An exposed strand edge offers backbone groups in need of hydrogen-bond partners, while a helix offers mostly side chains, some oily and some charged. The site on this PqqD family protein from Bacteroidales has both side by side, and a binder has to satisfy them together.

The target sequence: MVRLDGFLFLKYEIIMRINTKFKLRDIAGETIIVNQGTPEADLTRIISLNTSARLLWNELSDKDFLIEDAAEILMEHYSVSEETAKKDATVWVDALKKCGIISAD

The starting nanobody: QVQLVESGGGLVQAGGSLRLSCGASGTTFPIFEMGWYRQASGKQRELVASIIDPAVSIYADSVKGRFTISRDNAKNTVYLQMNSLKPEDTAVYYCKAEIRAGGGSYDYWGQGTQVTVSS

Co-folded model of the target and the binder:
């Protein structure tokens, strides 16, 4: 049902997944994302993750997940508020979506 | 109204180092991405490095290991530490910021700072 007096949309949960063709490699203390299917040709760029971004990857890489799942992981490992965790999780998801690494439905 | 001001460019010998800084002012909205692009004479502007909080860093293959991007969110300032500079790094370096506000995304550019690496 759609109302005209405002934007009332059916809220659907966006289920996300890290595309399985991407893997992490640790090189000289840095965590780098590599494309498993095409080891060289697709990457003119190197994407590096810090410690918290790597944690989220390692916890979620084999799962379908929601923003809430990522935020919960951050709260379990860091002294951050729920508001901060959701903000940071959203930024992590958006960054990896921009890079073509996370897909949504 | 949003302004990006670059500093730290100049002339340096090959093998040397420079540190670029770019401060963003004129916004209260979060800056999603800050980064550096460069344009050598007669070439297209290309990504050098960018950073998205929480600390997802993106580097051109040609600079990874030599350049390090970092960000001070309290000052809305991005830095590019450039080590082991080569003559092919000679270019105008531009700061870019992507600001997200009201469901939209807006890109802003600085005026550029010259980096010249002599052989």
């Amino acid at each position: 049902m759609v109302r005209l007096d405002g934007f009332l949309f059916l809220k659907y949960e966006i289920i996300m997944r890290i595309n399985t063709k991407f893997k992490l490699r640790d090189i000289a203390g840095e965590t780098i994302i590599v494309n498993q299917g095409t080891p060289e040709a697709d990457l003119t760029r190197i994407i590096s993750l810090n410690t918290s971004a790597r944690l989220l990857w390692n916890e979620l890489s084999d799962k379908d997940f929601l923003i809430e799942d990522a935020a919960e992981i951050l709260m379990e490992h860091y002294s951050v508020s729920e508001e901060t965790a959701k903000k940071d999780a959203t930024v992590w998801v958006d960054a990896l979506k921009k890079c073509g690494i996370i897909s949504a439905d | 109204q949003v302004q990006l001001v670059e500093s730290g460019g100049g002339l340096v010998q090959a093998g040397g180092s420079l540190r670029l800084s770019c401060g963003a002012s004129g916004t209260t909205f979060p800056i999603f991405e800050m980064g550096w692009y460069r344009q050598a004479s007669g070439k297209q502007r290309e990504l050098v490095a960018s950073i998205i909080d929480p600390a997802v860093s993106i580097y051109a293959d040609s600079v990874k290991g030599r350049f390090t991007i970092s960000r001070d969110n309290a000052k809305n300032t991005v830095y590019l530490q450039m080590n082991s500079l080569k003559p092919e790094d000679t270019a105008v370096y531009y700061c870019k910021a992507e600001i997200r506000a009201g469901g939209g995304s807006y890109d802003y550019w600085g005026q550029g700072t010259q980096v010249t690496v002599s052989s």

Residues are numbered sequentially along each chain, without antibody numbering conventions. Every structure and change in binding described here was predicted, not measured.

At the start, the nanobody's CDR2 and neighboring framework ran along the target's T44 to N50 stretch, pairing backbone to backbone. CDR1, CDR2 and CDR3 also met a target helix bearing V91, D94, A95 and K98. Each candidate was made from the working design, the best so far, and its mutations were kept only if it took over that role.

For D53→Y with P54→I, both in CDR2, the model expected binding to fall sharply. The binder's D53 had grazed target V91, and P54 had rested against it. The candidate had no reliable pose, so its contacts are unknown. Added bulk or the loss of proline's rigidity may have disturbed the loop.

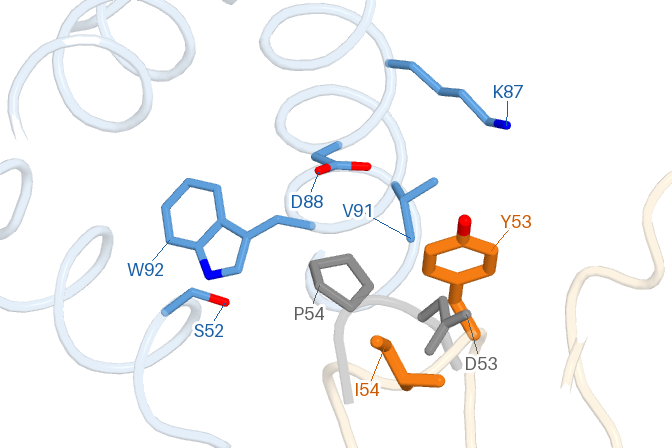
Binder D53→Y and P54→I near target D88, V91 and W92, with old side chains gray, new ones orange and target residues blue. Here and below, any dashes link polar atoms that lie close in one sampled model; some don't hold up in repeat predictions, and the text doesn't count them.

D53→N with P54→N was a large predicted loss for binding. The model could not place this candidate with confidence. Asparagine is close to aspartate in size, but it is a polar, flexible substitute for a proline lying against target V91. Either mutation could have been responsible.

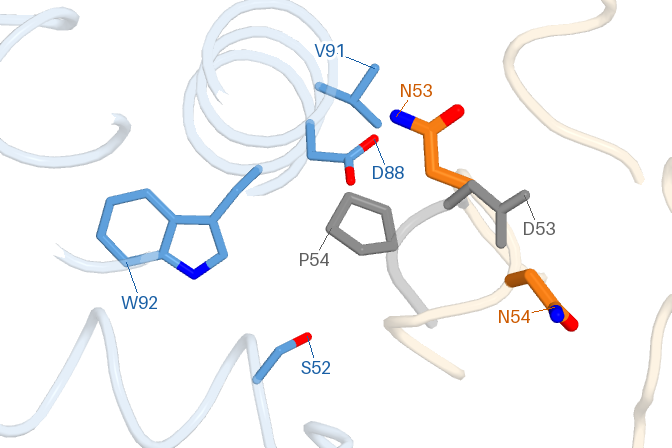
D53→N and P54→N, overlaid on the earlier pose, near target D88, V91 and W92.

The candidate with S57→A in CDR2 and R100→K in CDR3 was predicted to bind far more weakly than the working design. The binder's S57 had paired with the backbone of target S48, and R100 had formed a salt bridge with target D94. Alanine keeps the backbone and lysine keeps the charge, yet no dependable pose emerged. Lysine's shorter reach is one possible cause.

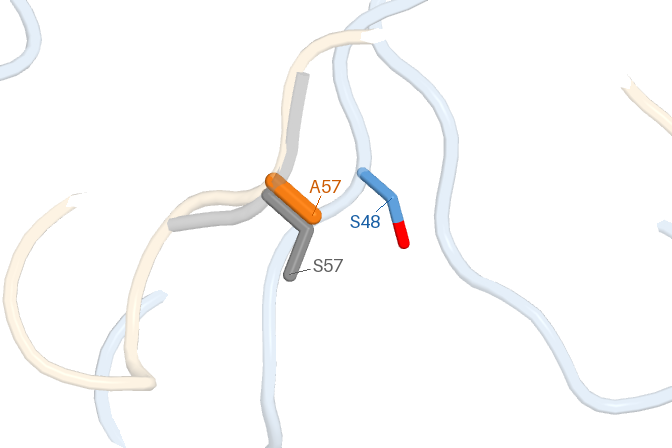
S57→A beside target S48.

What D53→G and Y59→L in CDR2 did to predicted binding was strengthen it, and this became the working design. Glycine still grazed target V91, and leucine kept the backbone hydrogen bond to target I46. Binder F32 gained contact with V91, while binder K64 lost its salt bridge to target E30. Glycine may have eased the loop's turn, though neither mutation was tested alone.

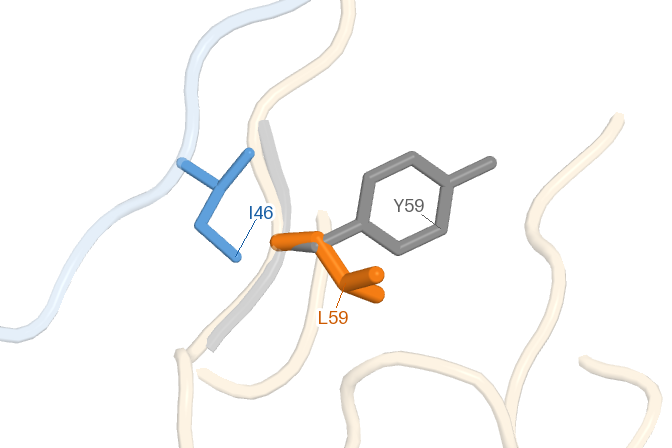
Y59→L beside target I46.

For F32→M in CDR1, the model expected a steep drop in binding. The phenylalanine had lain against target V91 and D94, and methionine gave no trustworthy pose. Both are hydrophobic, so the flat, rigid ring may have mattered.

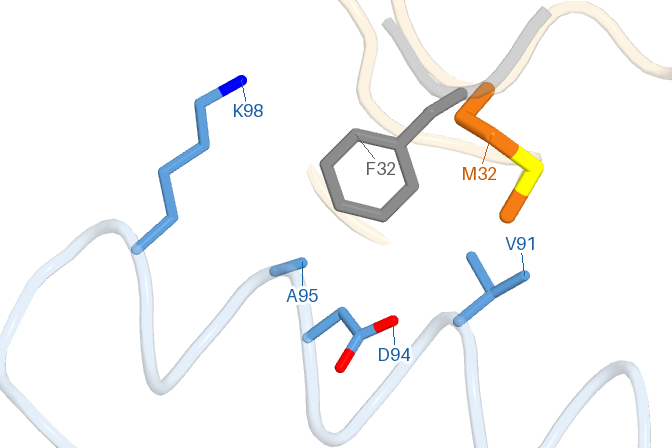
F32→M near target V91, D94, A95 and K98.

S57→M with L59→Q, both in CDR2, was a predicted gain, making this the new working design. Both positions kept their backbone hydrogen bonds, to target S48 and I46 respectively. The salt bridge from binder K64 to target E30 returned, and binder F32 lost touch with target V91. These shifts do not clearly explain the gain, but strand pairing evidently tolerated quite different side chains.

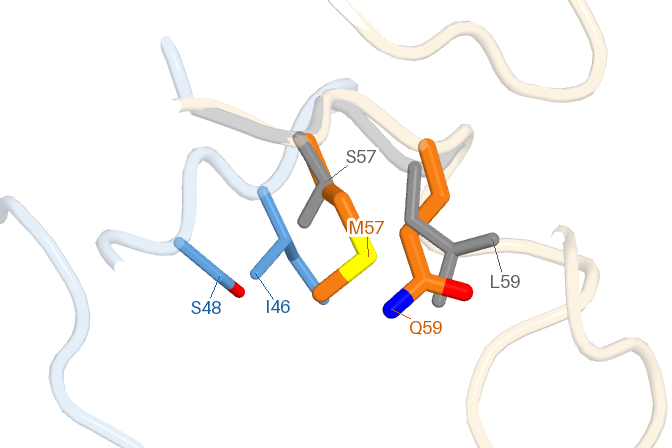
S57→M and L59→Q beside target S48 and I46.

Against that working design, the I52→D and G53→W candidate came out as a far weaker predicted binder. In CDR2, I52 had sat against target A95 and G53 had just reached target V91. The new pose was uncertain. A charge beside a nonpolar patch and a large ring in place of glycine were both plausible liabilities.

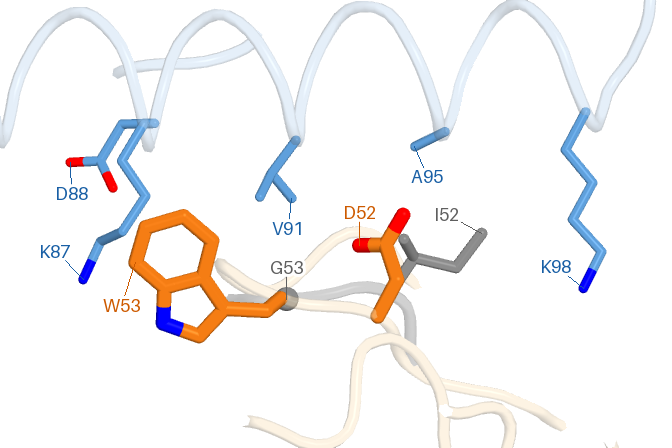
I52→D and G53→W, overlaid on the earlier pose, near target V91, A95 and K98.

A55→T with V56→Y in CDR2 greatly weakened modelled binding. The binder's A55 had hydrogen-bonded to the backbone of target N50, and V56 had nestled against target A95. No credible pose remained. Tyrosine may have been too large for the space between strand and helix, though threonine could also have contributed.

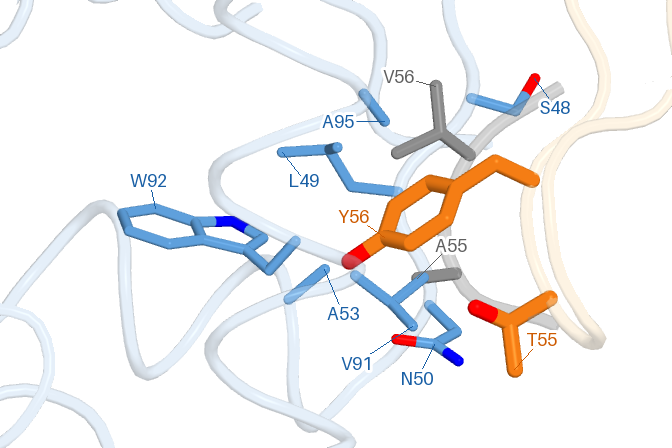
A55→T and V56→Y near target L49, N50, W92 and A95.

For F32→L with G53→A, the model expected binding to fall a long way. Binder F32 had been covering target D94 and A95, with G53 at the edge of target V91. The candidate could not be docked convincingly. Losing the ring again was a likely factor, but the added methyl at position 53 could not be excluded.

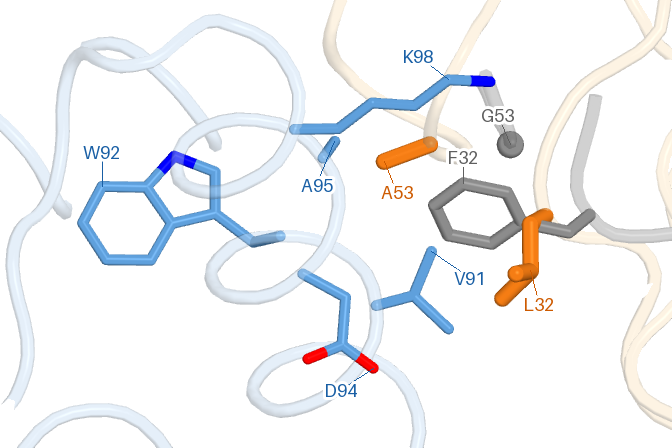
F32→L and G53→A near target V91, D94 and A95.

F32→V alone was a heavy predicted loss. The ring's contacts with target D94 and A95 gave way to an unresolved pose. Short, branched valine probably could not cover the same stretch of helix.

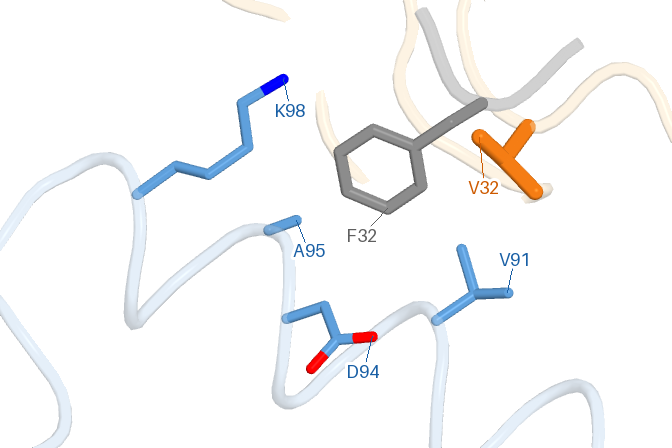
F32→V near target V91, D94, A95 and K98.

Compared with the working design, the F32→D candidate was expected to bind much more weakly. It too lacked a reliable pose. Aspartate removed the ring and would have put a negative charge near target D94. Since uncharged replacements had also fared poorly, the missing ring was the simplest shared explanation.

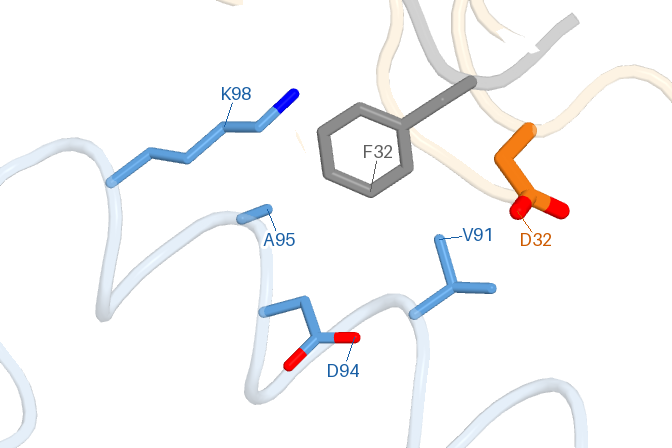
F32→D near target V91, D94, A95 and K98.

What V56→A did to computed binding was weaken it severely. The valine had touched target A95, and with alanine the model found no convincing arrangement. Removing two methyl groups may have left a gap. Together with the earlier tyrosine candidate, this suggested a space suited to valine's size.

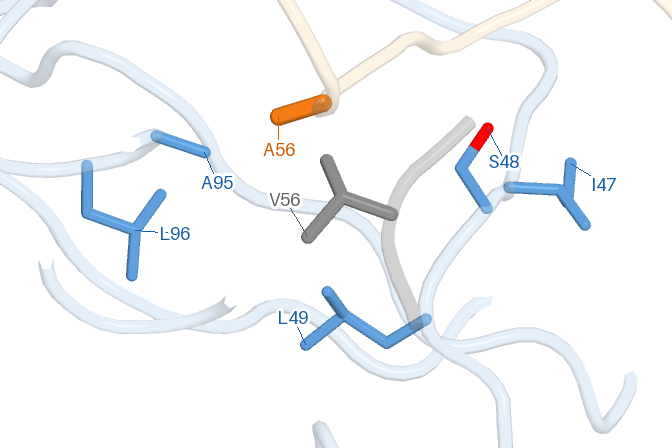
V56→A near target I47, L49, A95 and L96.

For G53→R, the model expected binding to drop sharply. Glycine had made only glancing contact with target V91, yet arginine left the pose in doubt. A position with little contact can still matter, perhaps here because the loop had little room or favored a bend that glycine makes easily.

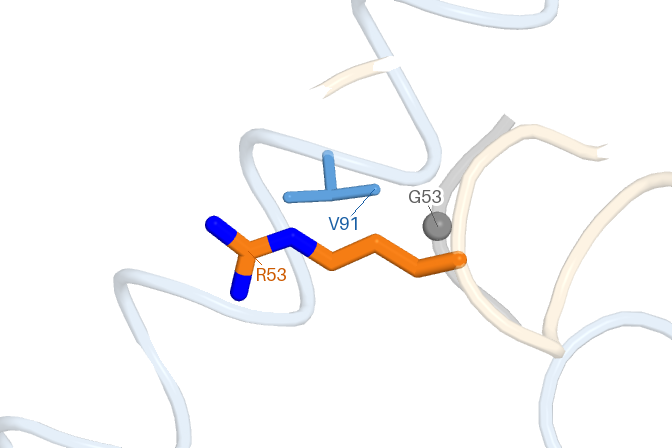
G53→R beside target V91.

G53→A with R100→I was a major predicted loss. The binder's G53 had skimmed target V91, and R100 had paired with target D94. No pose could be trusted, but isoleucine cannot form that salt bridge in any orientation. Its share of the damage could not be separated from alanine's.

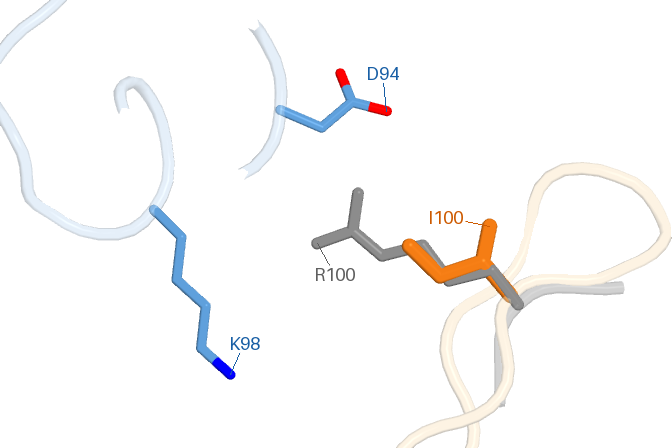
R100→I, overlaid on the earlier pose, near target D94 and K98.

Set against the working design, the I52→L candidate bound more weakly in the model. Leucine kept the contact with target A95 and added one with target K98. Binder F32 regained target V91 and binder R100 lay against target D94, while the salt bridge from binder K64 to target E30 disappeared. More contacts did not mean a better predicted fit, possibly because moving the side chain's branch point nudged its neighbors.

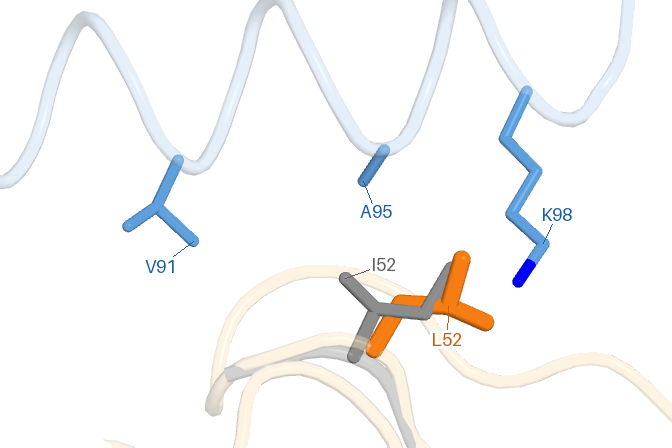
I52→L near target V91, A95 and K98.

What A55→M did to predicted binding was strengthen it, and the candidate became the working design. Methionine preserved the backbone hydrogen bond to target N50 and added packing against target N50, A53, D88 and W92. Its long, flexible side chain apparently filled a recess beyond alanine's reach, where sulfur could sit favorably near the tryptophan ring.

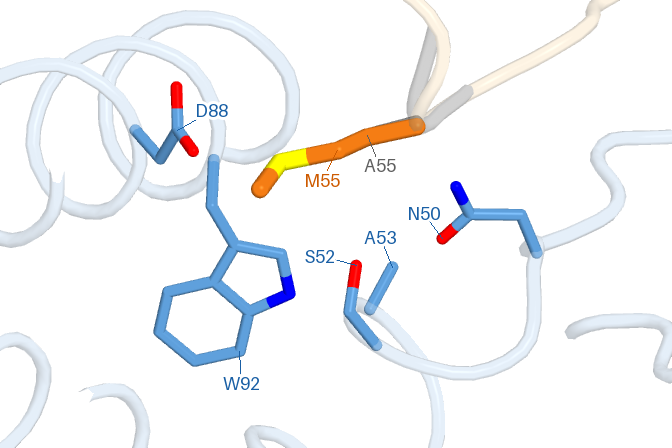
A55→M near target N50, A53, D88 and W92.

That design was the best overall, carrying D53→G, A55→M, S57→M and Y59→Q. It had a confidently modelled interface and was predicted to bind far better than the start.

The final sequence: QVQLVESGGGLVQAGGSLRLSCGASGTTFPIFEMGWYRQASGKQRELVASIIGPMVMIQADSVKGRFTISRDNAKNTVYLQMNSLKPEDTAVYYCKAEIRAGGGSYDYWGQGTQVTVSS

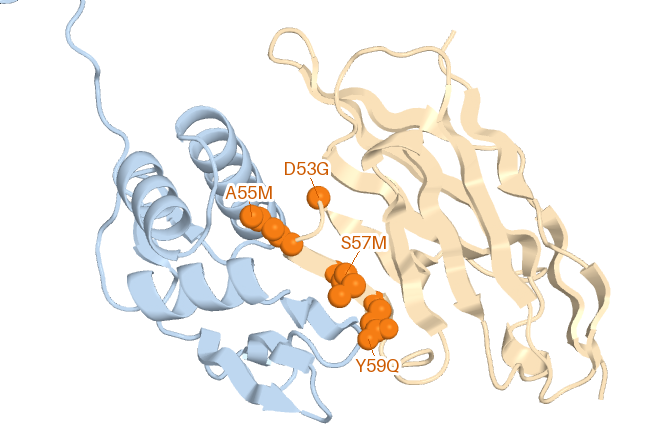
The final complex, with the target pale blue, the binder pale orange and the changed side chains as orange spheres.

The predictions favor a binder that pairs its backbone with target T44, I46, S48 and N50, through binder positions 61, 59, 57 and 55. Side chains had some freedom at 57 and 59, where methionine and glutamine did best as a pair. At 55, the favored choice is a long hydrophobic side chain reaching toward target W92. Binder I58, never varied, adds packing against target R45, I47 and C99.

Around target A95, the model prefers closely fitted nonpolar shapes: an aromatic ring at binder position 32, isoleucine at 52 and valine at 56. It also favors glycine at 53, with proline retained at 54, although proline was replaced only in double mutants. The helix's charges are met by binder R100 at target D94 and binder E33 and E98 at target K98. These look worth keeping, though none was tested alone.

The changes the predictions discourage are losing the ring at 32, shrinking 56, putting a long side chain at 53, and assuming that a swap as mild as isoleucine to leucine at 52 will cost nothing.